Designing a minibinder against a transglycosylase SLT domain

This site posed a mixed chemical problem. Nonpolar and aromatic side chains lay among charged groups and exposed loop backbone, so a binder had to cover greasy surface without leaving polar atoms stranded. The target was a transglycosylase SLT domain-containing protein, and the binder was a 77-residue minibinder. Every structure and every effect on binding was computed with a model, and none was measured.

Target sequence: MGLLGNNRVDRIEEAMKHFKITRTQLDALESYIARKYWVGKAVVNRLVETVLLAGRELDVNPVLILAVMSVESRFNPYAESGAGAQGLMQVMTRVHTDKFEALGQEDDAAFHPQHNVKVGAQILADCIRRRGSVTNGLKCYVGATGPNDGGYSTKVLAEQRRMALAAKIALPR

Starting binder: MSLKERLEKAKKNYKRILKMGIEDLEDFAWFVQALLQIMGITTKKDVKKFYEEIEEEGIAEVTLEELLDIFEDGNFQ

Co-folded model of the target and the binder:
């Protein structure tokens, strides 16, 4: 078994320990997503692992990231809005070119799951830090200019709770 | 969405996958597997139709057998 294989597996296991998510809980979360959103289990597994790594790096709860992703794209890495939002987390690529360039990425990088999730999770983390709470961070993420976010934060937090309940994962706070 | 519409969206995103220049075969297979599932191309018959369309455009990059293997490896159980 090569060092690169060990590095990824070790990083995923460390992220799981950090967030206190067991393998059984992770499997349950993946099954919930696969069933609800009609995405194959192998595809979901790789998306969830990507989110664990990004969440660990950026100190954002991975179930929250998954909930945002479910609302933004329903786990479609090829999603594209008329306004230029792209990929799993519907990142406004033209606004965040600096973040994709910092990853060394070029054309269509927002459709690469690893890059999209990292940039999206960074934006979410920045929003939460600037606004002082997850709820207000979600309003920042969707671009709300006032307290009315069209139900976005409520929808995301409800799905986060449903994911956590299905997987028996304790959510902080 | 009709099969015709799903195949058109699948071809558009397949071209994006090719433009990404993915060299790792396992990564490439994952992208294609995700594409088929998300675009609702979920039967062997429909996968064969997708293959015919990318073959006709000269962008297949895989054999039909390879595409069917990708499809079958991704089936939810």
């Amino acid at each position: 078994m090569g060092l690169l294989g060990n590095n990824r597996v070790d990083r995923i296991e460390e992220a799981m320990k950090h967030f206190k998510i067991t393998r059984t809980q992770l499997d349950a979360l993946e099954s919930y997503i696969a069933r609800k959103y009609w995405v194959g289990k192998a595809v979901v597994n790789r998306l969830v692992e990507t989110v664990l790594l990004a969440g660990r790096e950026l100190d954002v709860n991975p179930v929250l990231i998954l909930a945002v992703m479910s609302v933004e794209s329903r786990f479609n890495p090829y999603a594209e809005s008329g306004a230029g939002a792209q990929g799993l987390m519907q990142v406004m690529t033209r606004v965040h070119t600096d973040k994709f360039e910092a990853l060394g990425q070029e054309d269509d990088a927002a459709f690469h799951p690893q890059h999209n999730v990292k940039v999206g999770a960074q934006i979410l983390a920045d929003c939460i830090r600037r606004r002082g709470s997850v709820t207000n961070g979600l309003k920042c993420y969707v671009g709300a200019t006032g307290p009315n976010d069209g139900g976005y934060s409520t929808k995301v937090l409800a799905e986060q709770r449903r994911m956590a309940l299905a997987a028996k994962i304790a959510l902080p706070r | 969405m009709s099969l015709k519409e799903r195949l058109e969206k699948a071809k558009k995103n397949y071209k994006r996958i090719l433009k990404m220049g993915i060299e790792d075969l396992e990564d490439f297979a994952w992208f294609v597997q995700a594409l088929l599932q998300i675009m609702g191309i979920t039967t062997k018959k429909d996968v064969k139709k997708f293959y015919e369309e990318i073959e006709e455009e000269g962008i297949a990059e895989v054999t039909l057998e390879e595409l069917l293997d990708i499809f079958e490896d991704g089936n939810f159980q």

At the start, the binder's first helix lay against target Tyr78, Glu80, Asp108 and Phe111. Its second helix ran from target Arg46 and Leu47, past Val43 and Pro113, to the loop holding Asn76, Pro77 and Tyr78. Each step applied mutations to the running best, initially this starting design.

Step 1. When we introduced histidine in place of binder Phe76, what we saw was looser predicted binding. This loop residue had made no consistent contact with the target, and the variant could not be placed with confidence, so the contacts did not explain the loss.

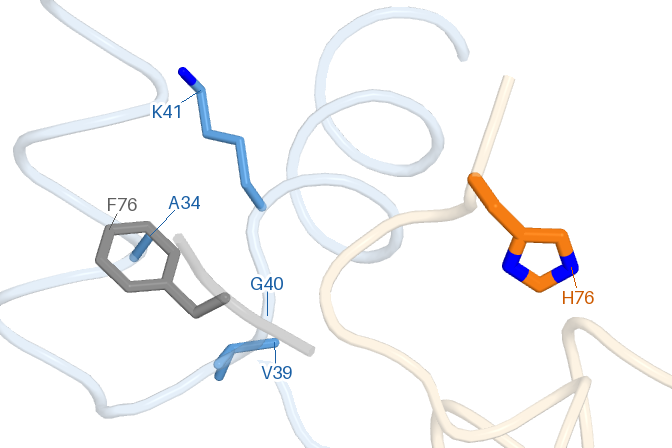
Histidine in place of Phe76, overlaid on the earlier pose near target Val39, Gly40 and Lys41, with the old side chain gray, the new one orange and target residues blue. The close-ups each come from a single predicted structure, whose polar contacts are dashed; the text follows the consensus of the predictions, so the two can differ.

Step 2. Relative to the running best, methionine in place of binder Gln33 strengthened the predicted association. On the second helix, glutamine had only grazed target Ala42 and Val43, whereas methionine settled against Val43. A flexible nonpolar chain probably suited the valine's methyl groups better than an amide did. Met33 was carried forward.

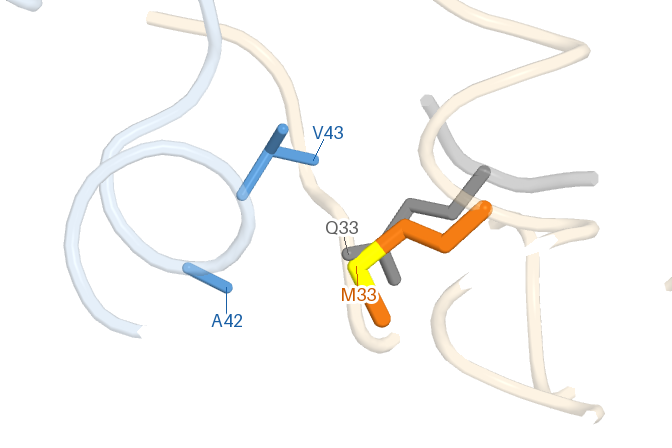
Methionine in place of Gln33, with target Ala42 and Val43.

Step 3. The binder bearing glutamate in place of Trp30 and leucine in place of Ile38 was predicted to stick far worse than the running best. Trp30 had covered target Val43, Arg46, Leu47 and Pro113, while Ile38 had rested on Asn76 and Pro77. No reliable pose emerged. Trading a broad ring for a charge on that largely nonpolar patch was the likelier cause, though neither mutation was tested alone.

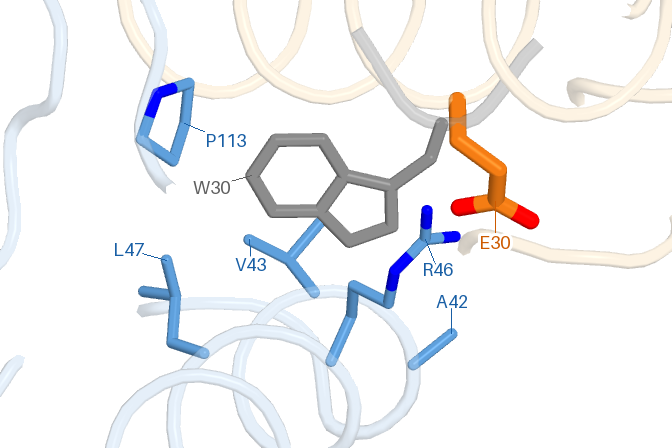
Glutamate in place of Trp30, overlaid on the earlier pose near target Val43, Arg46, Leu47 and Pro113.

Step 4. Once we put proline in place of binder Ala34 and methionine in place of Ile38, predicted recognition of the target deteriorated. Ala34 had touched target Val43, and Ile38 the Asn76 and Pro77 pair, but the variant's position was uncertain. Proline lacks the backbone NH that a helix needs and may have distorted the second helix, although methionine could also have contributed.

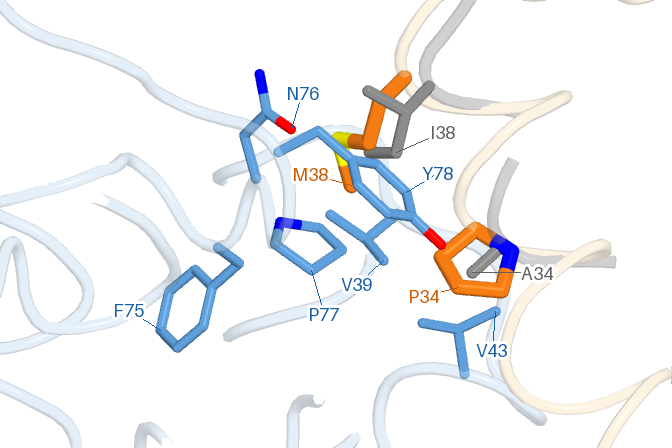
Proline in place of Ala34 and methionine in place of Ile38, with target Val43, Asn76 and Pro77.

Step 5. With tyrosine in place of binder Arg16 and phenylalanine in place of Gln77, predicted binding was much weaker than for the running best. From the first helix, Arg16 had formed a salt bridge with target Glu80 and leaned on Asp108 and Phe111, while Gln77, in a loop, had no lasting partner. The new pose was unreliable, but losing a positive charge beside two carboxylates was a plausible cause.

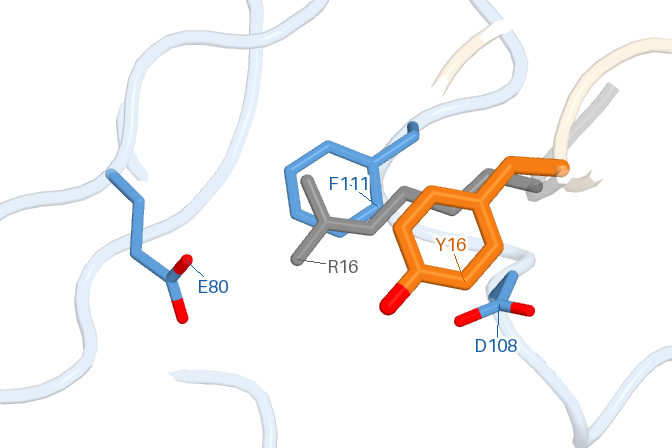
Tyrosine in place of Arg16, with target Glu80, Asp108 and Phe111.

Step 6. When we introduced isoleucine in place of binder Phe31 and aspartate in place of Met33, the model gave looser binding. Phe31 had lain against target His112 and Pro113, with a backbone hydrogen bond to Tyr78, and Met33 had covered Val43. The variant found no convincing pose. Aspartate is a poor neighbour for valine and a weak helix former, but this step could not separate the two mutations.

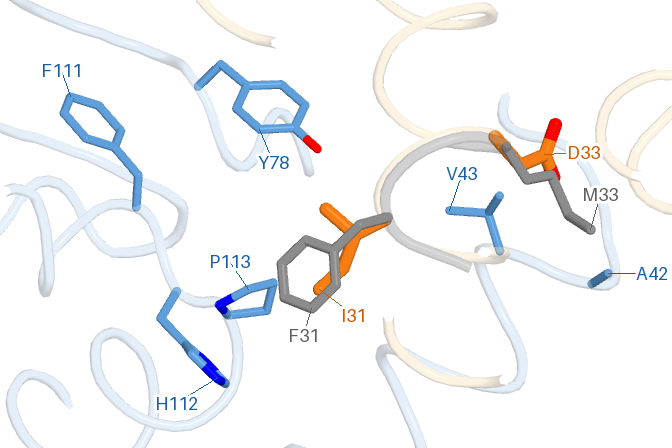
Isoleucine in place of Phe31 and aspartate in place of Met33, with target Val43, Tyr78, His112 and Pro113.

Step 7. Relative to the running best, valine in place of binder Met33 and tryptophan in place of Phe76 greatly weakened the predicted association. In the running best, Met33 reached target Val43, and Phe76 had come to rest on Val39 and Gly40. With no trustworthy new pose, we could only infer that valine was too short, tryptophan too bulky, or both.

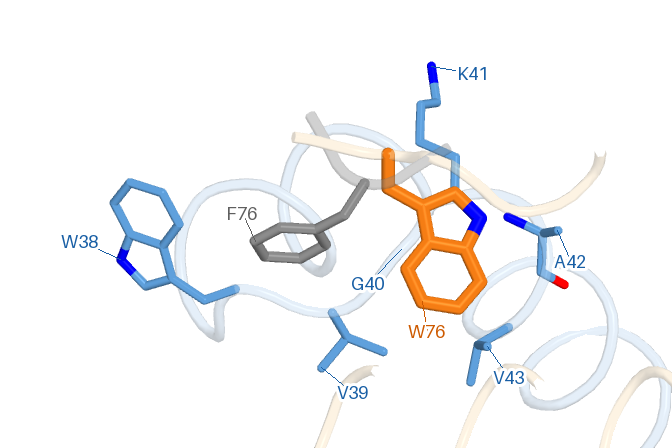
Tryptophan in place of Phe76, with target Trp38, Val39, Gly40 and Lys41.

Step 8. The binder bearing proline in place of Leu25 and leucine in place of Met39 was expected to stick worse than the running best. Leu25 had no regular target contact, Met39 had lain on target Tyr78, and the variant could not be positioned reliably. Proline may have disturbed the second helix, or the branched leucine may have fitted the tyrosine ring less well.

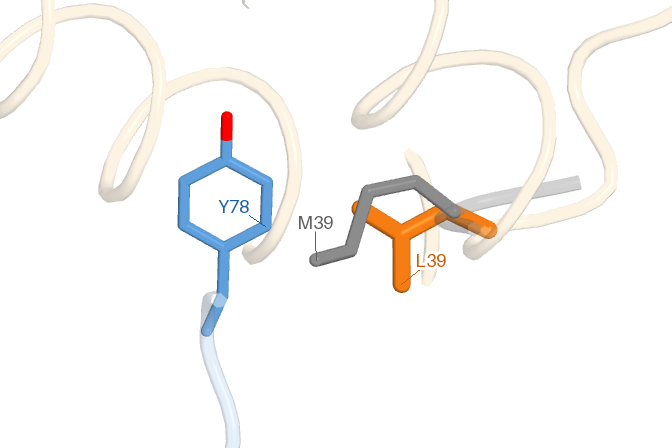
Leucine in place of Met39, with target Tyr78.

Step 9. Once we put glutamine in place of binder Asp27, predicted recognition deteriorated. Aspartate, early in the second helix, had formed a salt bridge with target Arg46, whereas the neutral amide only brushed Arg46 and His112. This lone mutation suggested that the charge pair was worth having.

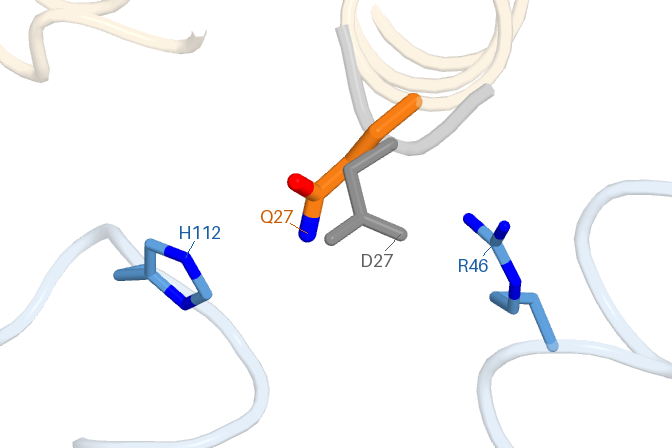
Glutamine in place of Asp27, with target Arg46 and His112.

Step 10. With glutamate in place of binder Asp27 and tyrosine in place of Ala34, predicted binding was much stronger than for the running best. Glu27 lay against target Arg46 without the salt bridge. Where alanine had reached only Val43, Tyr34 contacted target Val39, Val43, Pro77 and Pro113 and hydrogen-bonded to the backbone of Phe75. A ring with a polar tip appeared well suited to this nonpolar hollow edged by backbone, although the mutations came as a pair.

Nearby, binder Trp30 gained a hydrogen bond to the target's Val43 backbone and a contact with Gln114. Binder Ile38 reached target Tyr78, while binder Ile17 and Phe31 lost their links to it. Both mutations were carried forward.

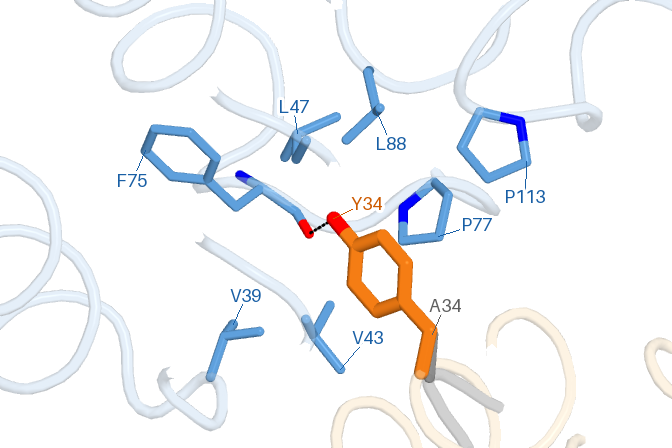
Tyrosine in place of Ala34, with target Val39, Val43, Phe75, Pro77 and Pro113.

Step 11. When we introduced tryptophan in place of binder Asn13 and asparagine in place of Gln37, we saw far looser predicted binding. Trp13 kept the contact with target Tyr78 and added Phe111. Asn37 kept the hydrogen bond to the target's Gly40 backbone and added Val39, and binder Glu27 gained a hydrogen bond to target His112. However, binder Arg16 lost target Glu80 and Asp108, and binder Met39 left Tyr78. The large indole may have crowded Arg16, one helical turn away.

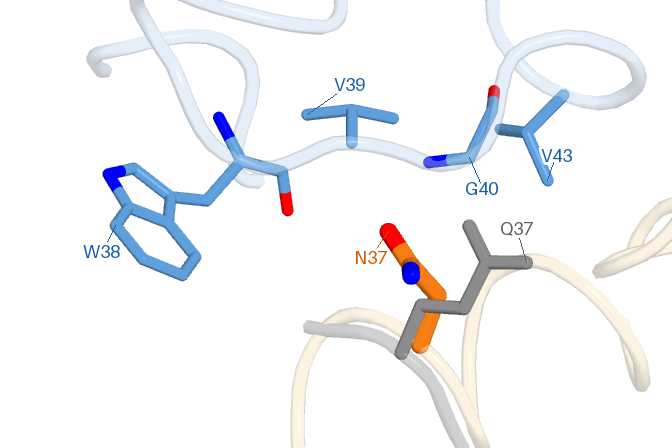
Asparagine in place of Gln37, with target Val39 and Gly40.

Step 12. Relative to the running best, aspartate in place of binder Glu27 and isoleucine in place of Phe31 strengthened the predicted association. Asp27 restored the salt bridge with target Arg46, probably the source of the gain, since Ile31 kept the contact with Pro113 but gave up His112. Isoleucine's acceptance here pointed to Asp33 as the trouble in step 6, though the surrounding design had changed. Both mutations were carried forward.

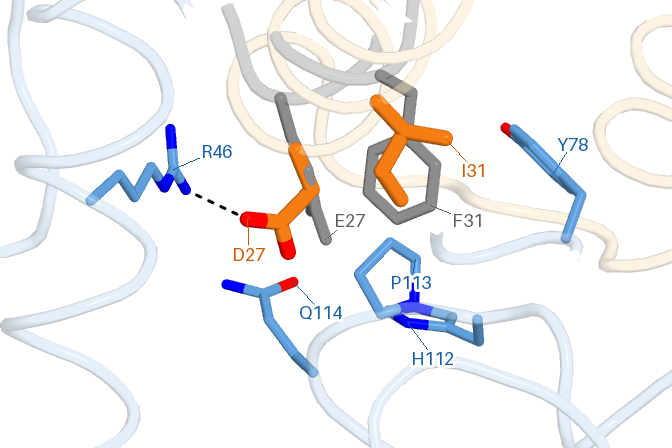
Aspartate in place of Glu27 and isoleucine in place of Phe31, with target Arg46, His112 and Pro113.

Step 13. The binder bearing serine in place of Asn13 and glutamate in place of Arg16 was predicted to stick far worse than the running best. Asn13 had rested on target Tyr78, and Arg16 by then formed salt bridges with both Glu80 and Asp108. No dependable pose remained. A negative charge facing two carboxylates probably repelled them, and the smaller serine may have added to the loss.

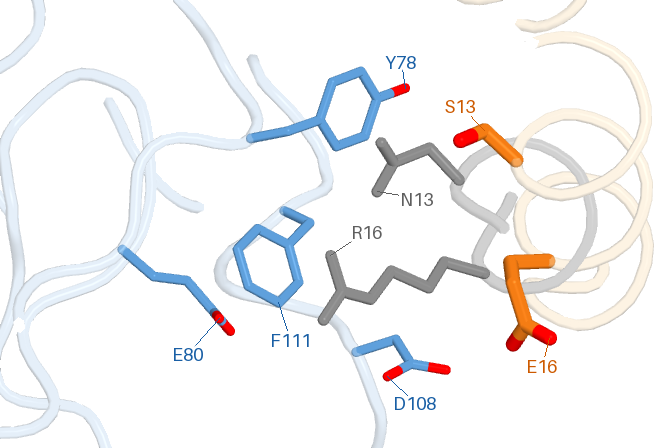
Serine in place of Asn13 and glutamate in place of Arg16, with target Tyr78, Glu80, Asp108 and Phe111.

Step 14. Once we put tyrosine in place of binder Asp27, predicted recognition deteriorated sharply. The salt bridge gave way to packing on target Arg46, Leu47, Pro113 and Gln114, and to hydrogen bonds with Thr50 and the backbone of Arg46 and Leu47. The binder also shifted. Its Asp24 took over Arg46 and its Trp30 reached target Val39 and Pro77, but its Asn13 left Tyr78 and its Arg16 lost Glu80 and Asp108. The local gains apparently came at the expense of the first helix's hold.

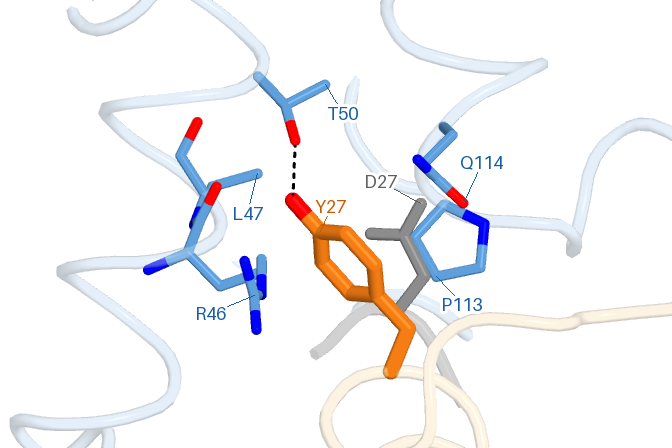
Tyrosine in place of Asp27, with the old binder overlaid on the new pose near target Arg46, Leu47, Thr50, Pro113 and Gln114.

Step 15. With phenylalanine in place of binder Met20 and methionine in place of Tyr34, predicted binding was weaker than for the running best. On the first helix, Phe20 retained target Gln105, Phe111 and His112 and added a backbone hydrogen bond with Gln105. Met34 still touched target Val43, Pro77 and Pro113 but lost the hydrogen bond to Phe75, and binder Trp30 parted from Val43. The losses seemed to centre on position 34, though the pairing left this uncertain.

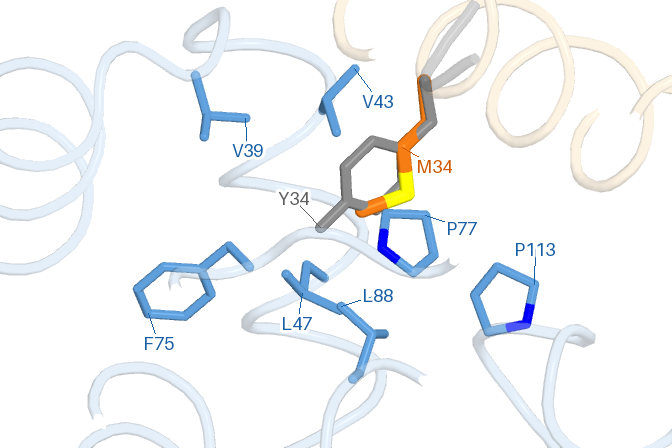
Methionine in place of Tyr34, with target Val43, Phe75, Pro77 and Pro113.

Step 16. When we introduced lysine in place of binder Tyr34, the model gave far looser binding. Tyrosine had fitted among target Val43, Pro77 and Pro113 while bonding to the Phe75 backbone, and the lysine variant had no credible pose. Burying a charge in that hollow was probably costly.

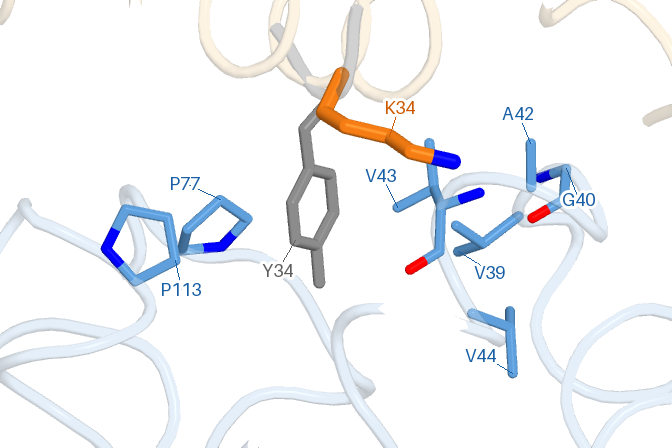
Lysine in place of Tyr34, overlaid on the earlier pose near target Val43, Pro77 and Pro113.

Step 17. Relative to the running best, arginine in place of binder Tyr34 greatly weakened the predicted association. Its placement was likewise uncertain. Arginine is flat at its tip and can donate hydrogen bonds, yet that apparently did not make up for bringing a charge among the target's valine and prolines.

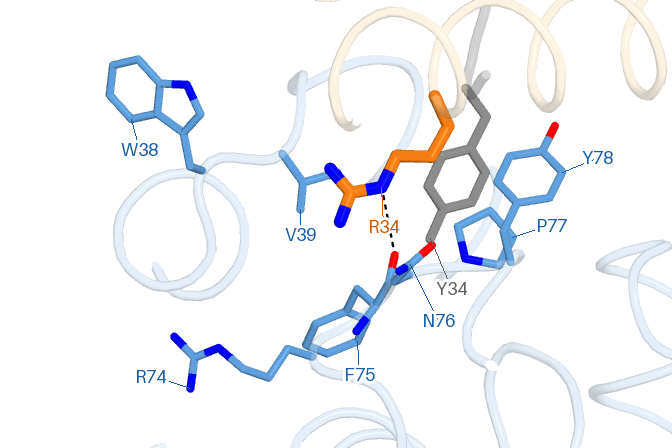
Arginine in place of Tyr34, with target Val39, Phe75, Asn76 and Pro77.

The overall best was the design from step 12, with a confidently modelled interface and far stronger predicted binding than the start. It carried isoleucine in place of Phe31, methionine in place of Gln33 and tyrosine in place of Ala34, with position 27 back at aspartate.

Final binder: MSLKERLEKAKKNYKRILKMGIEDLEDFAWIVMYLLQIMGITTKKDVKKFYEEIEEEGIAEVTLEELLDIFEDGNFQ

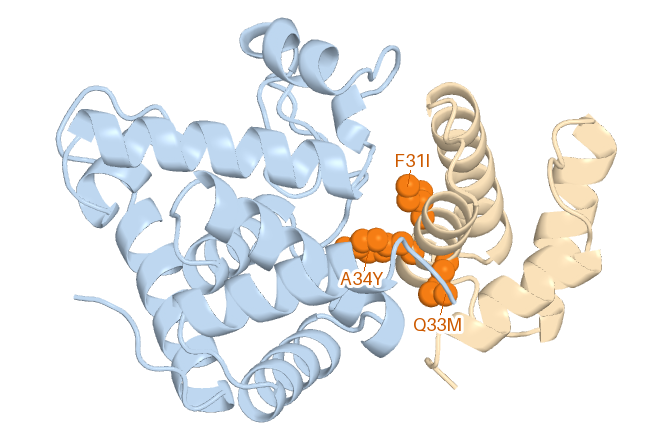
The final complex, with the target pale blue, the binder pale orange and the side chains that differ from the start as orange spheres.

What this target wanted, according to the predictions, was a nonpolar centre flanked by matched charges. They favored tyrosine at binder position 34, filling the space among target Val43, Pro77 and Pro113 and bonding to the Phe75 backbone. Beside it they favored the broad ring of Trp30, a flexible nonpolar Met33 over target Val43, and a hydrophobic residue at 31, where isoleucine sufficed. On the flanks, they favored binder Asp27 facing target Arg46, and binder Arg16 facing Glu80 and Asp108.

The binder's Asn13, Leu35, Ile38 and Met39 surrounded target Tyr78, its Met20 covered Phe111, and its Gln37 bonded to the Gly40 backbone, though none of these was tested alone. The predictions disfavored charge at binder position 34 and, on the evidence of paired mutations, acids at 16, 30 or 33 and proline in the second helix. They also disfavored replacing Phe76, and adding bulky rings at 13 or 27, where new contacts came with the loss of Arg16's hold on the target.